Client: My target is a putative transcriptional regulator from Rhodobacterales, possibly just one domain of it: MRTTFRQALIDRMARDGTRIADLASGAGVSRDTINKLLSREGASTSVENAMAIAAFYGETVEGFIGGPAGDRLAALVAQLDGTERALVEAQIRGILQHRGEVASSDPGSRTGQ

The starting nanobody is: EVQLVESGGGLVQPGGSLRLSCAASGFTSSFEVMGWFRQAPGQEREFVALINWSSGSTDYEDSAKGRFTISRDNAKNTVYLQMNSLKPEDTGVYFCAAVRLDDDSGGLEYYWGQGTQVTVSS

Predicted starting complex, target first:
Amino acid sequence: MRTTFRQALIDRMARDGTRIADLASGAGVSRDTINKLLSREGASTSVENAMAIAAFYGETVEGFIGGPAGDRLAALVAQLDGTERALVEAQIRGILQHRGEVASSDPGSRTGQ
Amino acid sequence: EVQLVESGGGLVQPGGSLRLSCAASGFTSSFEVMGWFRQAPGQEREFVALINWSSGSTDYEDSAKGRFTISRDNAKNTVYLQMNSLKPEDTGVYFCAAVRLDDDSGGLEYYWGQGTQVTVSS
């Protein structure tokens, strides 16, 4: 698993210098809920609370967890394991091969990552 | 005692590159995030880039995207900022930060370096 909601929250609080009181007030989520989420590795919160917290930062939950790039595709790929990424990469290469006639550089294209 | 030591700042022409380093000494394994902030003359300190220590995920302020790359060396407790295509707007003192959760207080605890000057002048 790439970024959990807890990790994304820690990263965004660190980025913005967000105090727990301001997050609680702005998101409409209790301080106790935020403290519980932050205090334990693997902690989670309800979908409603996650949505409210992400909205405080101007994000959807998906954008919030997907990380900083602003590239929705990159965020989705980051959630995949290595096998799943290889499958997605193969699909992308197949699409480009149909469009771009890229068959000329087999060894470098096929094995270079 | 935790100490953060920045290096790699300097004078550079627009379009140039610099690589900043920040080594943590007195490190505990509990840091959640390391990153870089900068402060231009007469401005508040602002976020530049961070890396989550456990996951390796990164975040950048908008103007740094595509130009700056944050990376880490876990064995050396060191974070790097590669800055390419530098602009006069990038001028400022760059501070390394390390952030951890304090389970007892429930908040974030920041550790700051002394800063390294980056000057981009035409």

How does it sit?

Consultant: Every structure and outcome here reflects a computer prediction, with nothing measured at the bench. Numbering runs sequentially along each chain, without an antibody scheme.

The nanobody sits on a target helix. From CDR1, Glu32 rests on target Ile10, and Val33 on Asp11 and Ala14. In CDR2, Leu50 lies against target Asp11 and Arg15, Asn52 hydrogen-bonds to Asp11, Ser54 to Gln7, and Asp59 forms a salt bridge with Arg15, which framework Phe47 also touches. From CDR3, Val99 meets target Ala14, Leu101 meets Ile10 and Leu38, and Leu108 and Tyr110 engage Met13 and Ala14.

Client: What does Tyr110→Trp do in the binder's CDR3?

Consultant: It ranks lower than the start, our baseline. Tyrosine rests on target Ala14 and hydrogen-bonds to the backbone of Met13 and Ala14. With tryptophan, the nanobody has no reliable placement, perhaps because the larger ring cannot reproduce that geometry.

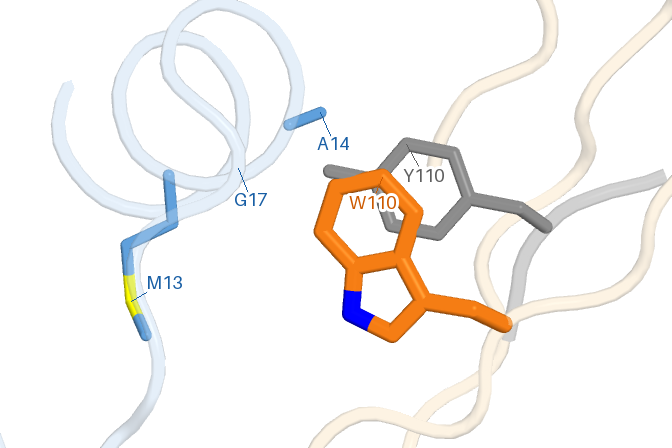
Tyr110→Trp, with the old side chain gray, the new one orange, and target Met13, Ala14 and Gly17 blue. Throughout, dashed lines are the polar contacts of just the one model drawn; only those that persist from model to model count as bonds in the text.

Client: And Leu108→Trp, in the same loop?

Consultant: Predicted binding is weaker. Leucine makes a nonpolar contact with target Met13 and Ala14, whereas the mutant's docking is uncertain. Tryptophan may be too bulky for that spot.

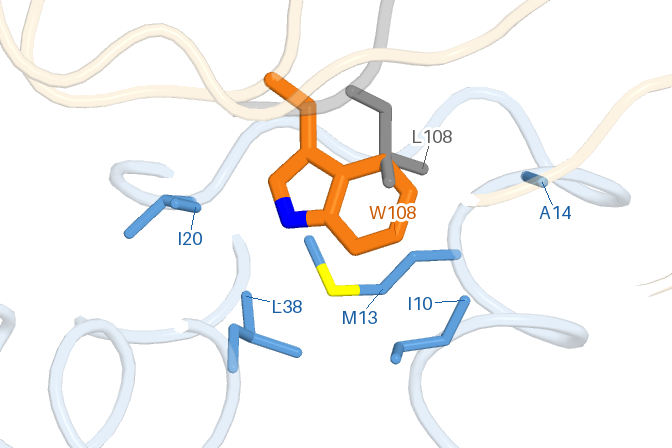
Leu108→Trp beside target Ile10, Met13, Ala14, Ile20 and Leu38.

Client: What about Thr58→Val in CDR2?

Consultant: It ranks about the same, so the baseline stays. Threonine only grazes target Pro68, and valine makes no lasting contact. Trading a hydroxyl for a methyl seems to matter little at this edge.

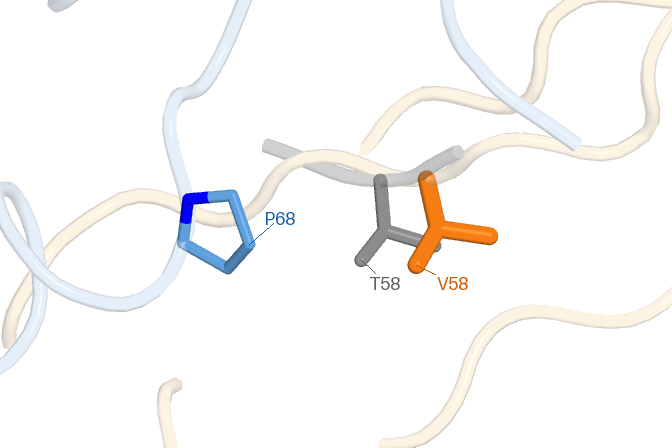
Thr58→Val near target Pro68.

Client: How does Tyr110→Arg fare?

Consultant: It is expected to hurt. Tyrosine's bonds to the target backbone give way to an unsettled complex. Arginine can donate hydrogen bonds too, but its flexible, charged chain probably positions them less well.

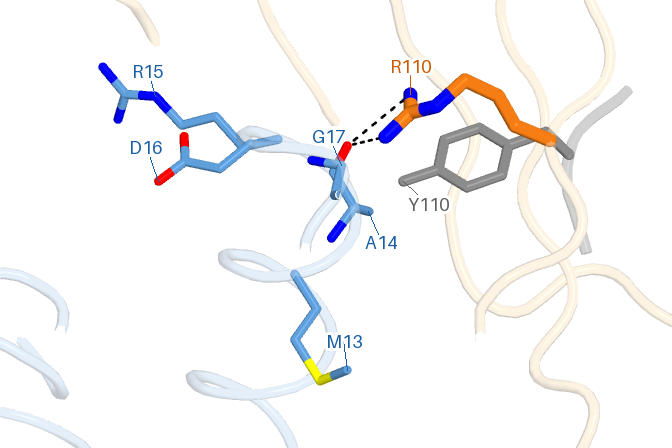
Tyr110→Arg with target Met13 through Gly17.

Client: And a neutral side chain there, Tyr110→Gln?

Consultant: Predicted affinity is far lower, and no dependable arrangement emerges. Glutamine is shorter and has no ring, so it may fail to cover target Ala14 while reaching the backbone.

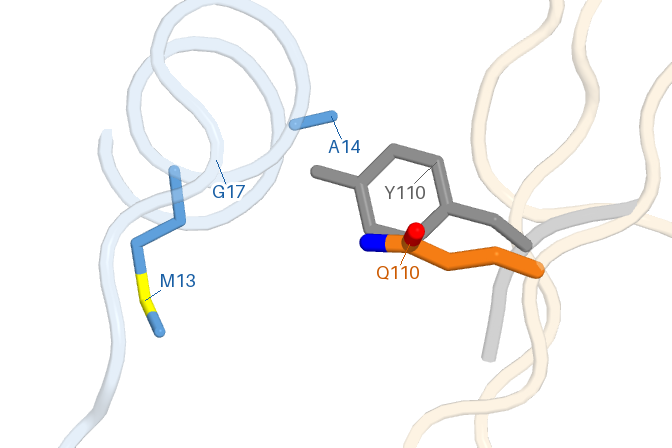
Tyr110→Gln laid onto the baseline pose, with target Met13, Ala14 and Gly17.

Client: What happens with Glu32→Trp in CDR1?

Consultant: It ranks far lower. Glutamate lies against target Ile10, but the mutant cannot be placed with confidence. A nonpolar neighbor apparently does not guarantee room for a large ring, though the contacts leave the cause open.

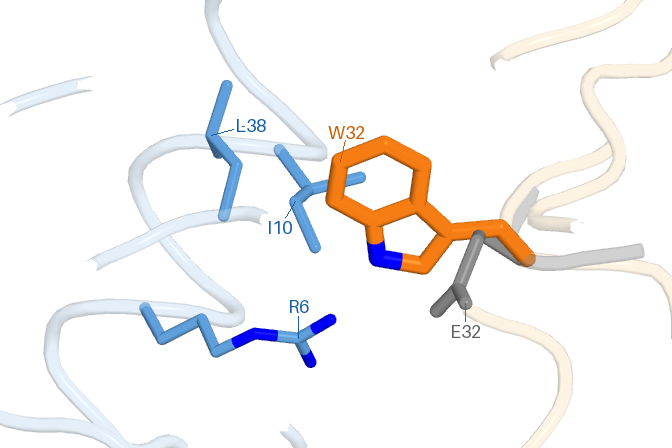
Glu32→Trp overlaid on the baseline pose, with target Arg6, Ile10 and Leu38.

Client: What of Leu108→Val?

Consultant: Predicted binding is much weaker, with no clear docking. Valine is still nonpolar but probably too short to span target Met13 and Ala14. Taken with tryptophan, this suggests a need for leucine's size and shape.

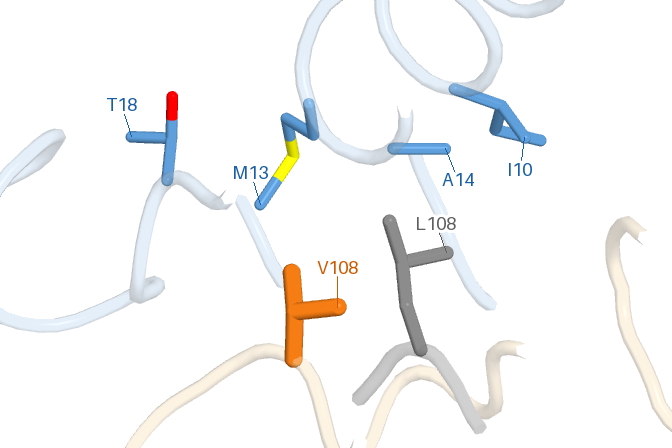
Leu108→Val beside target Ile10, Met13, Ala14 and Thr18.

Client: How about Tyr110→Lys?

Consultant: It is expected to hurt badly, and its position on the target is unresolved. Lysine's amine could bond to backbone, but its mobile chain likely substitutes poorly for a flat ring on target Ala14.

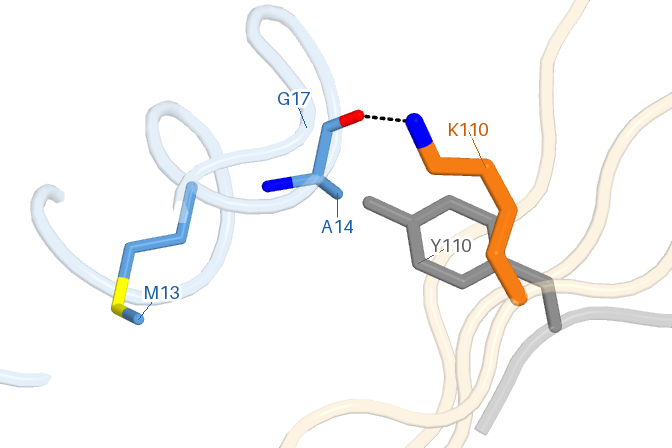
Tyr110→Lys with target Met13, Ala14 and Gly17.

Client: In CDR2, what does Asp59→Phe do?

Consultant: It ranks far below the baseline. Aspartate pairs with the positive charge of target Arg15, which phenylalanine cannot do. Losing that salt bridge plausibly explains why the mutant finds no convincing fit.

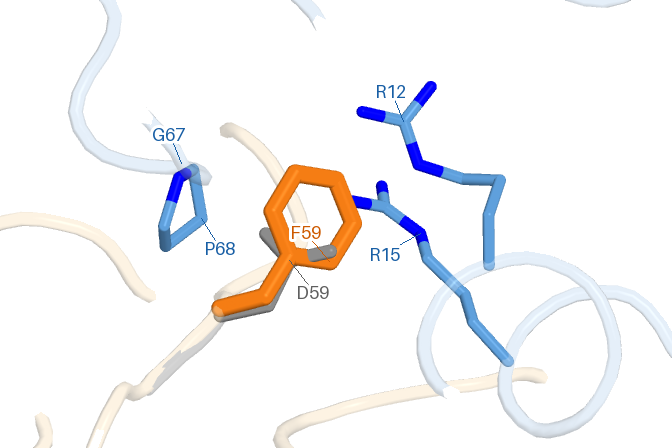
Asp59→Phe laid onto the baseline pose, with target Arg12, Arg15, Gly67 and Pro68.

Client: And Leu50→Glu, also in CDR2?

Consultant: Predicted affinity falls sharply, and the binding mode becomes uncertain. Leucine lies across target Asp11 and Arg15. Glutamate might attract the arginine, but burying a negative charge beside Asp11 probably costs more.

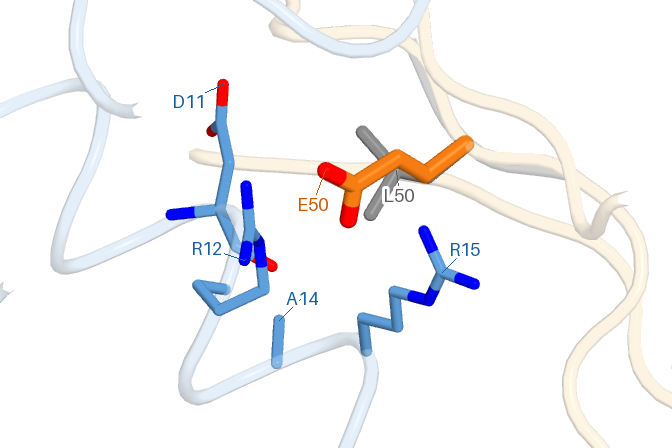
Leu50→Glu overlaid on the baseline pose, with target Asp11, Arg12, Ala14 and Arg15.

Client: What about Gly107→Asp in CDR3?

Consultant: It ranks higher and becomes the baseline. Glycine only brushes target Ile20. Aspartate lies against Arg19 and Ile20, forming a salt bridge with the former and a hydrogen bond to the latter's backbone, so its carboxylate appears to serve both. Elsewhere, binder Glu32 gains a salt bridge with target Arg6.

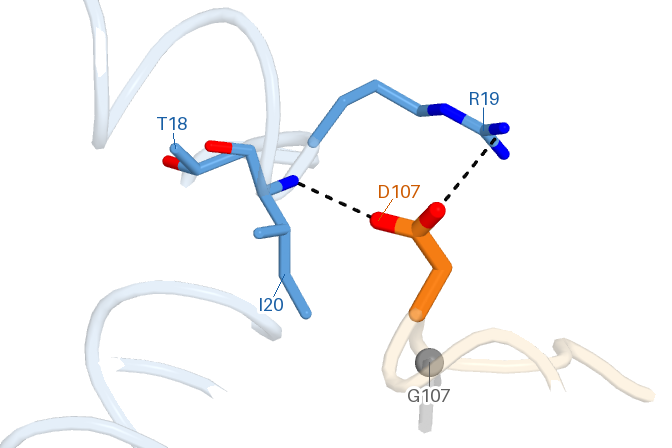
Gly107→Asp with target Thr18, Arg19 and Ile20.

Client: On that baseline, how does Asn52→Tyr in CDR2 do?

Consultant: Predicted binding is far weaker. Asparagine sits against target Asp11 and hydrogen-bonds to it, while the mutant has no trustworthy placement. Tyrosine's hydroxyl probably overshoots, and its ring may crowd the helix.

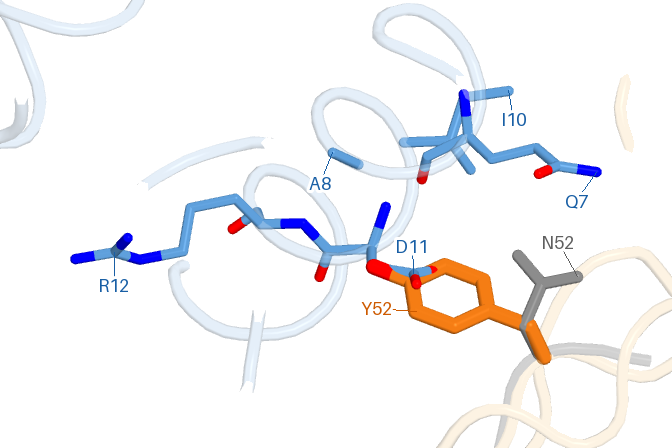
Asn52→Tyr laid onto the baseline pose, with target Gln7, Ile10 and Asp11.

Client: And Tyr110→Phe?

Consultant: It ranks far lower, with the docking in doubt. Only the hydroxyl is removed, which points to its bonds with the backbone of target Met13 and Ala14. All the replacements here suggest a need for a donor held just where tyrosine's ring holds it.

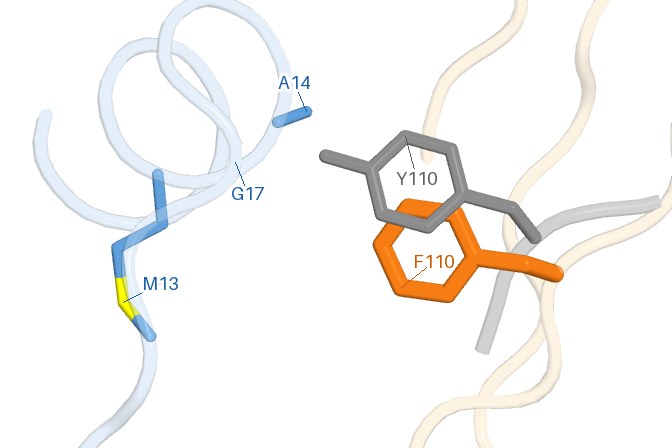
Tyr110→Phe overlaid on the baseline pose, with target Met13, Ala14 and Gly17.

Client: What does Gly106→Gln do in CDR3?

Consultant: It is expected to hurt. Glycine lightly touches target Ile20, Asn35 and Leu38, whereas glutamine settles against Asn35 alone. Its amide gains no hydrogen bond, so the contact may not repay restraining a flexible polar chain.

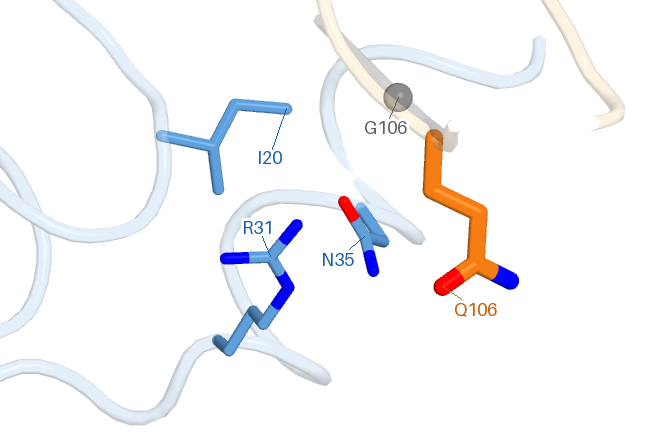
Gly106→Gln near target Ile20, Arg31 and Asn35.

Client: How about Leu50→Val?

Consultant: Predicted affinity is much lower, and the complex is poorly defined. Valine may fall short of target Asp11 and Arg15, both of which leucine reaches. Alongside glutamate, this suggests that both length and nonpolar character matter.

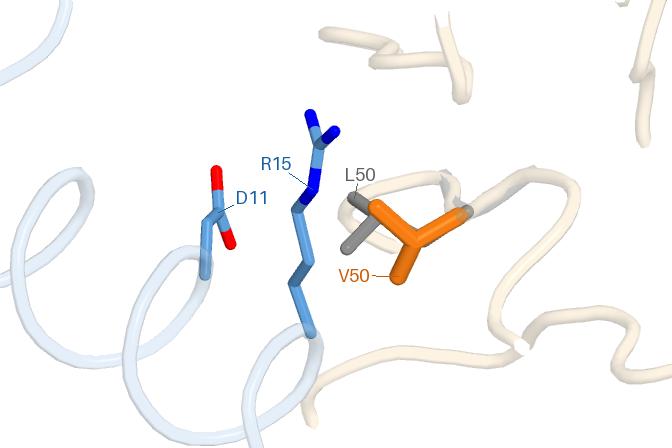
Leu50→Val laid onto the baseline pose, with target Asp11 and Arg15.

Client: What about Leu108→Trp now that the binder carries Asp107?

Consultant: It ranks far below this baseline. Leucine's fit on target Met13 and Ala14 again gives way to uncertain docking. The neighboring salt bridge apparently cannot compensate for the extra bulk.

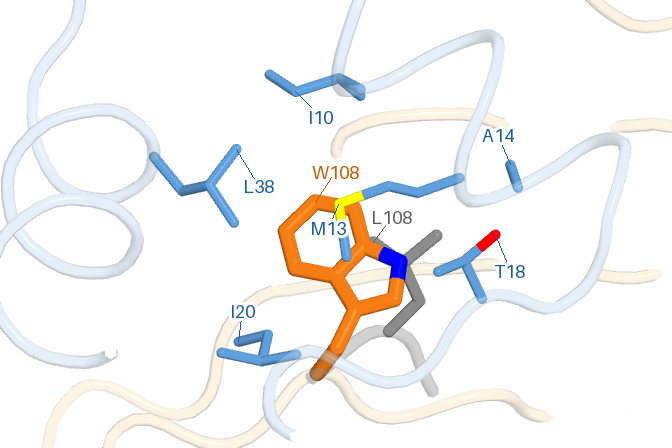
Leu108→Trp with target Ile10, Met13, Ala14, Thr18, Ile20 and Leu38.

Client: And Gly106→Phe?

Consultant: Predicted binding is stronger, and the edit joins Asp107 in the baseline. Where glycine hardly reaches the target, phenylalanine lies against Asn35, Leu38 and Ser39. A rigid, nonpolar ring probably covers this helix surface in a way glutamine cannot.

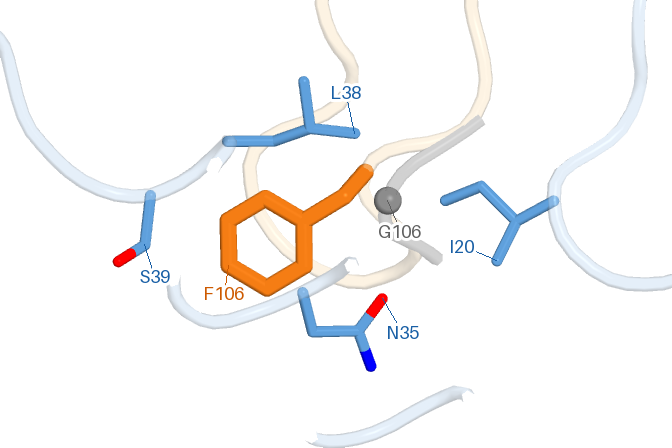
Gly106→Phe beside target Ile20, Asn35, Leu38 and Ser39.

Client: What does Leu101→Ile do in CDR3?

Consultant: It is expected to help, and it is kept. In the current baseline, leucine touches only target Leu38, while isoleucine reaches Ile10 as well. Its different branching may suit the space between these nonpolar residues. The gain comes even though binder Glu32 loses its salt bridge with target Arg6, and binder Phe106 its contact with Leu38.

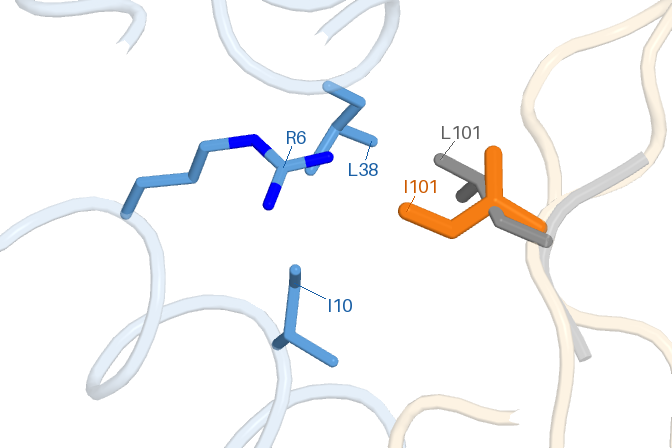
Leu101→Ile with target Arg6, Ile10 and Leu38.

Client: Which design is best overall?

Consultant: Leu101→Ile + Gly106→Phe + Gly107→Asp, with every edit in CDR3. It ranks far higher than the start, and its interface is predicted with confidence.

Its sequence is: EVQLVESGGGLVQPGGSLRLSCAASGFTSSFEVMGWFRQAPGQEREFVALINWSSGSTDYEDSAKGRFTISRDNAKNTVYLQMNSLKPEDTGVYFCAAVRIDDDSFDLEYYWGQGTQVTVSS

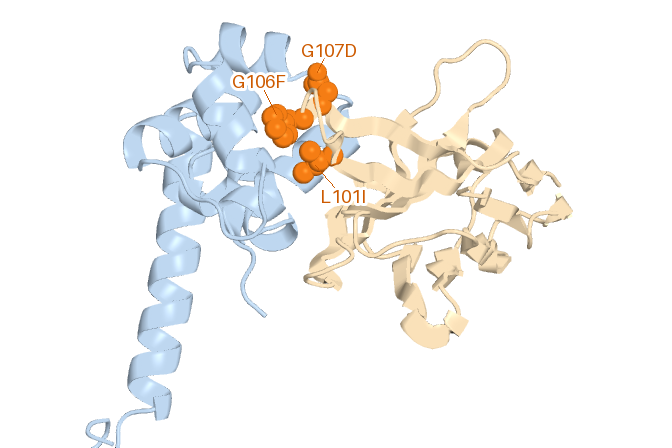
The whole final complex, target pale blue and binder pale orange, with Leu101→Ile + Gly106→Phe + Gly107→Asp as orange spheres.

Client: So what does this target want from a binder?

Consultant: The predictions favor a closely fitted core on target Ile10 through Arg15. On the binder, that means tyrosine at 110 to bond to the target backbone, leucine at 108 over Met13 and Ala14, leucine at 50 across Asp11 and Arg15, a compact hydrogen-bonding residue at 52 for Asp11, and an acid at 59 for Arg15.

Around that core, they favor isoleucine at 101 between target Ile10 and Leu38, an aromatic ring at 106 against Asn35 and Ser39, and aspartate at 107 for Arg19 and the Ile20 backbone. Binder position 58 accepts threonine or valine.

They argue against replacing the binder's Tyr110, even with phenylalanine, putting large rings at 32, 52, 59 or 108, shortening Leu50 or Leu108 to valine, or placing an acid at 50 or glutamine at 106.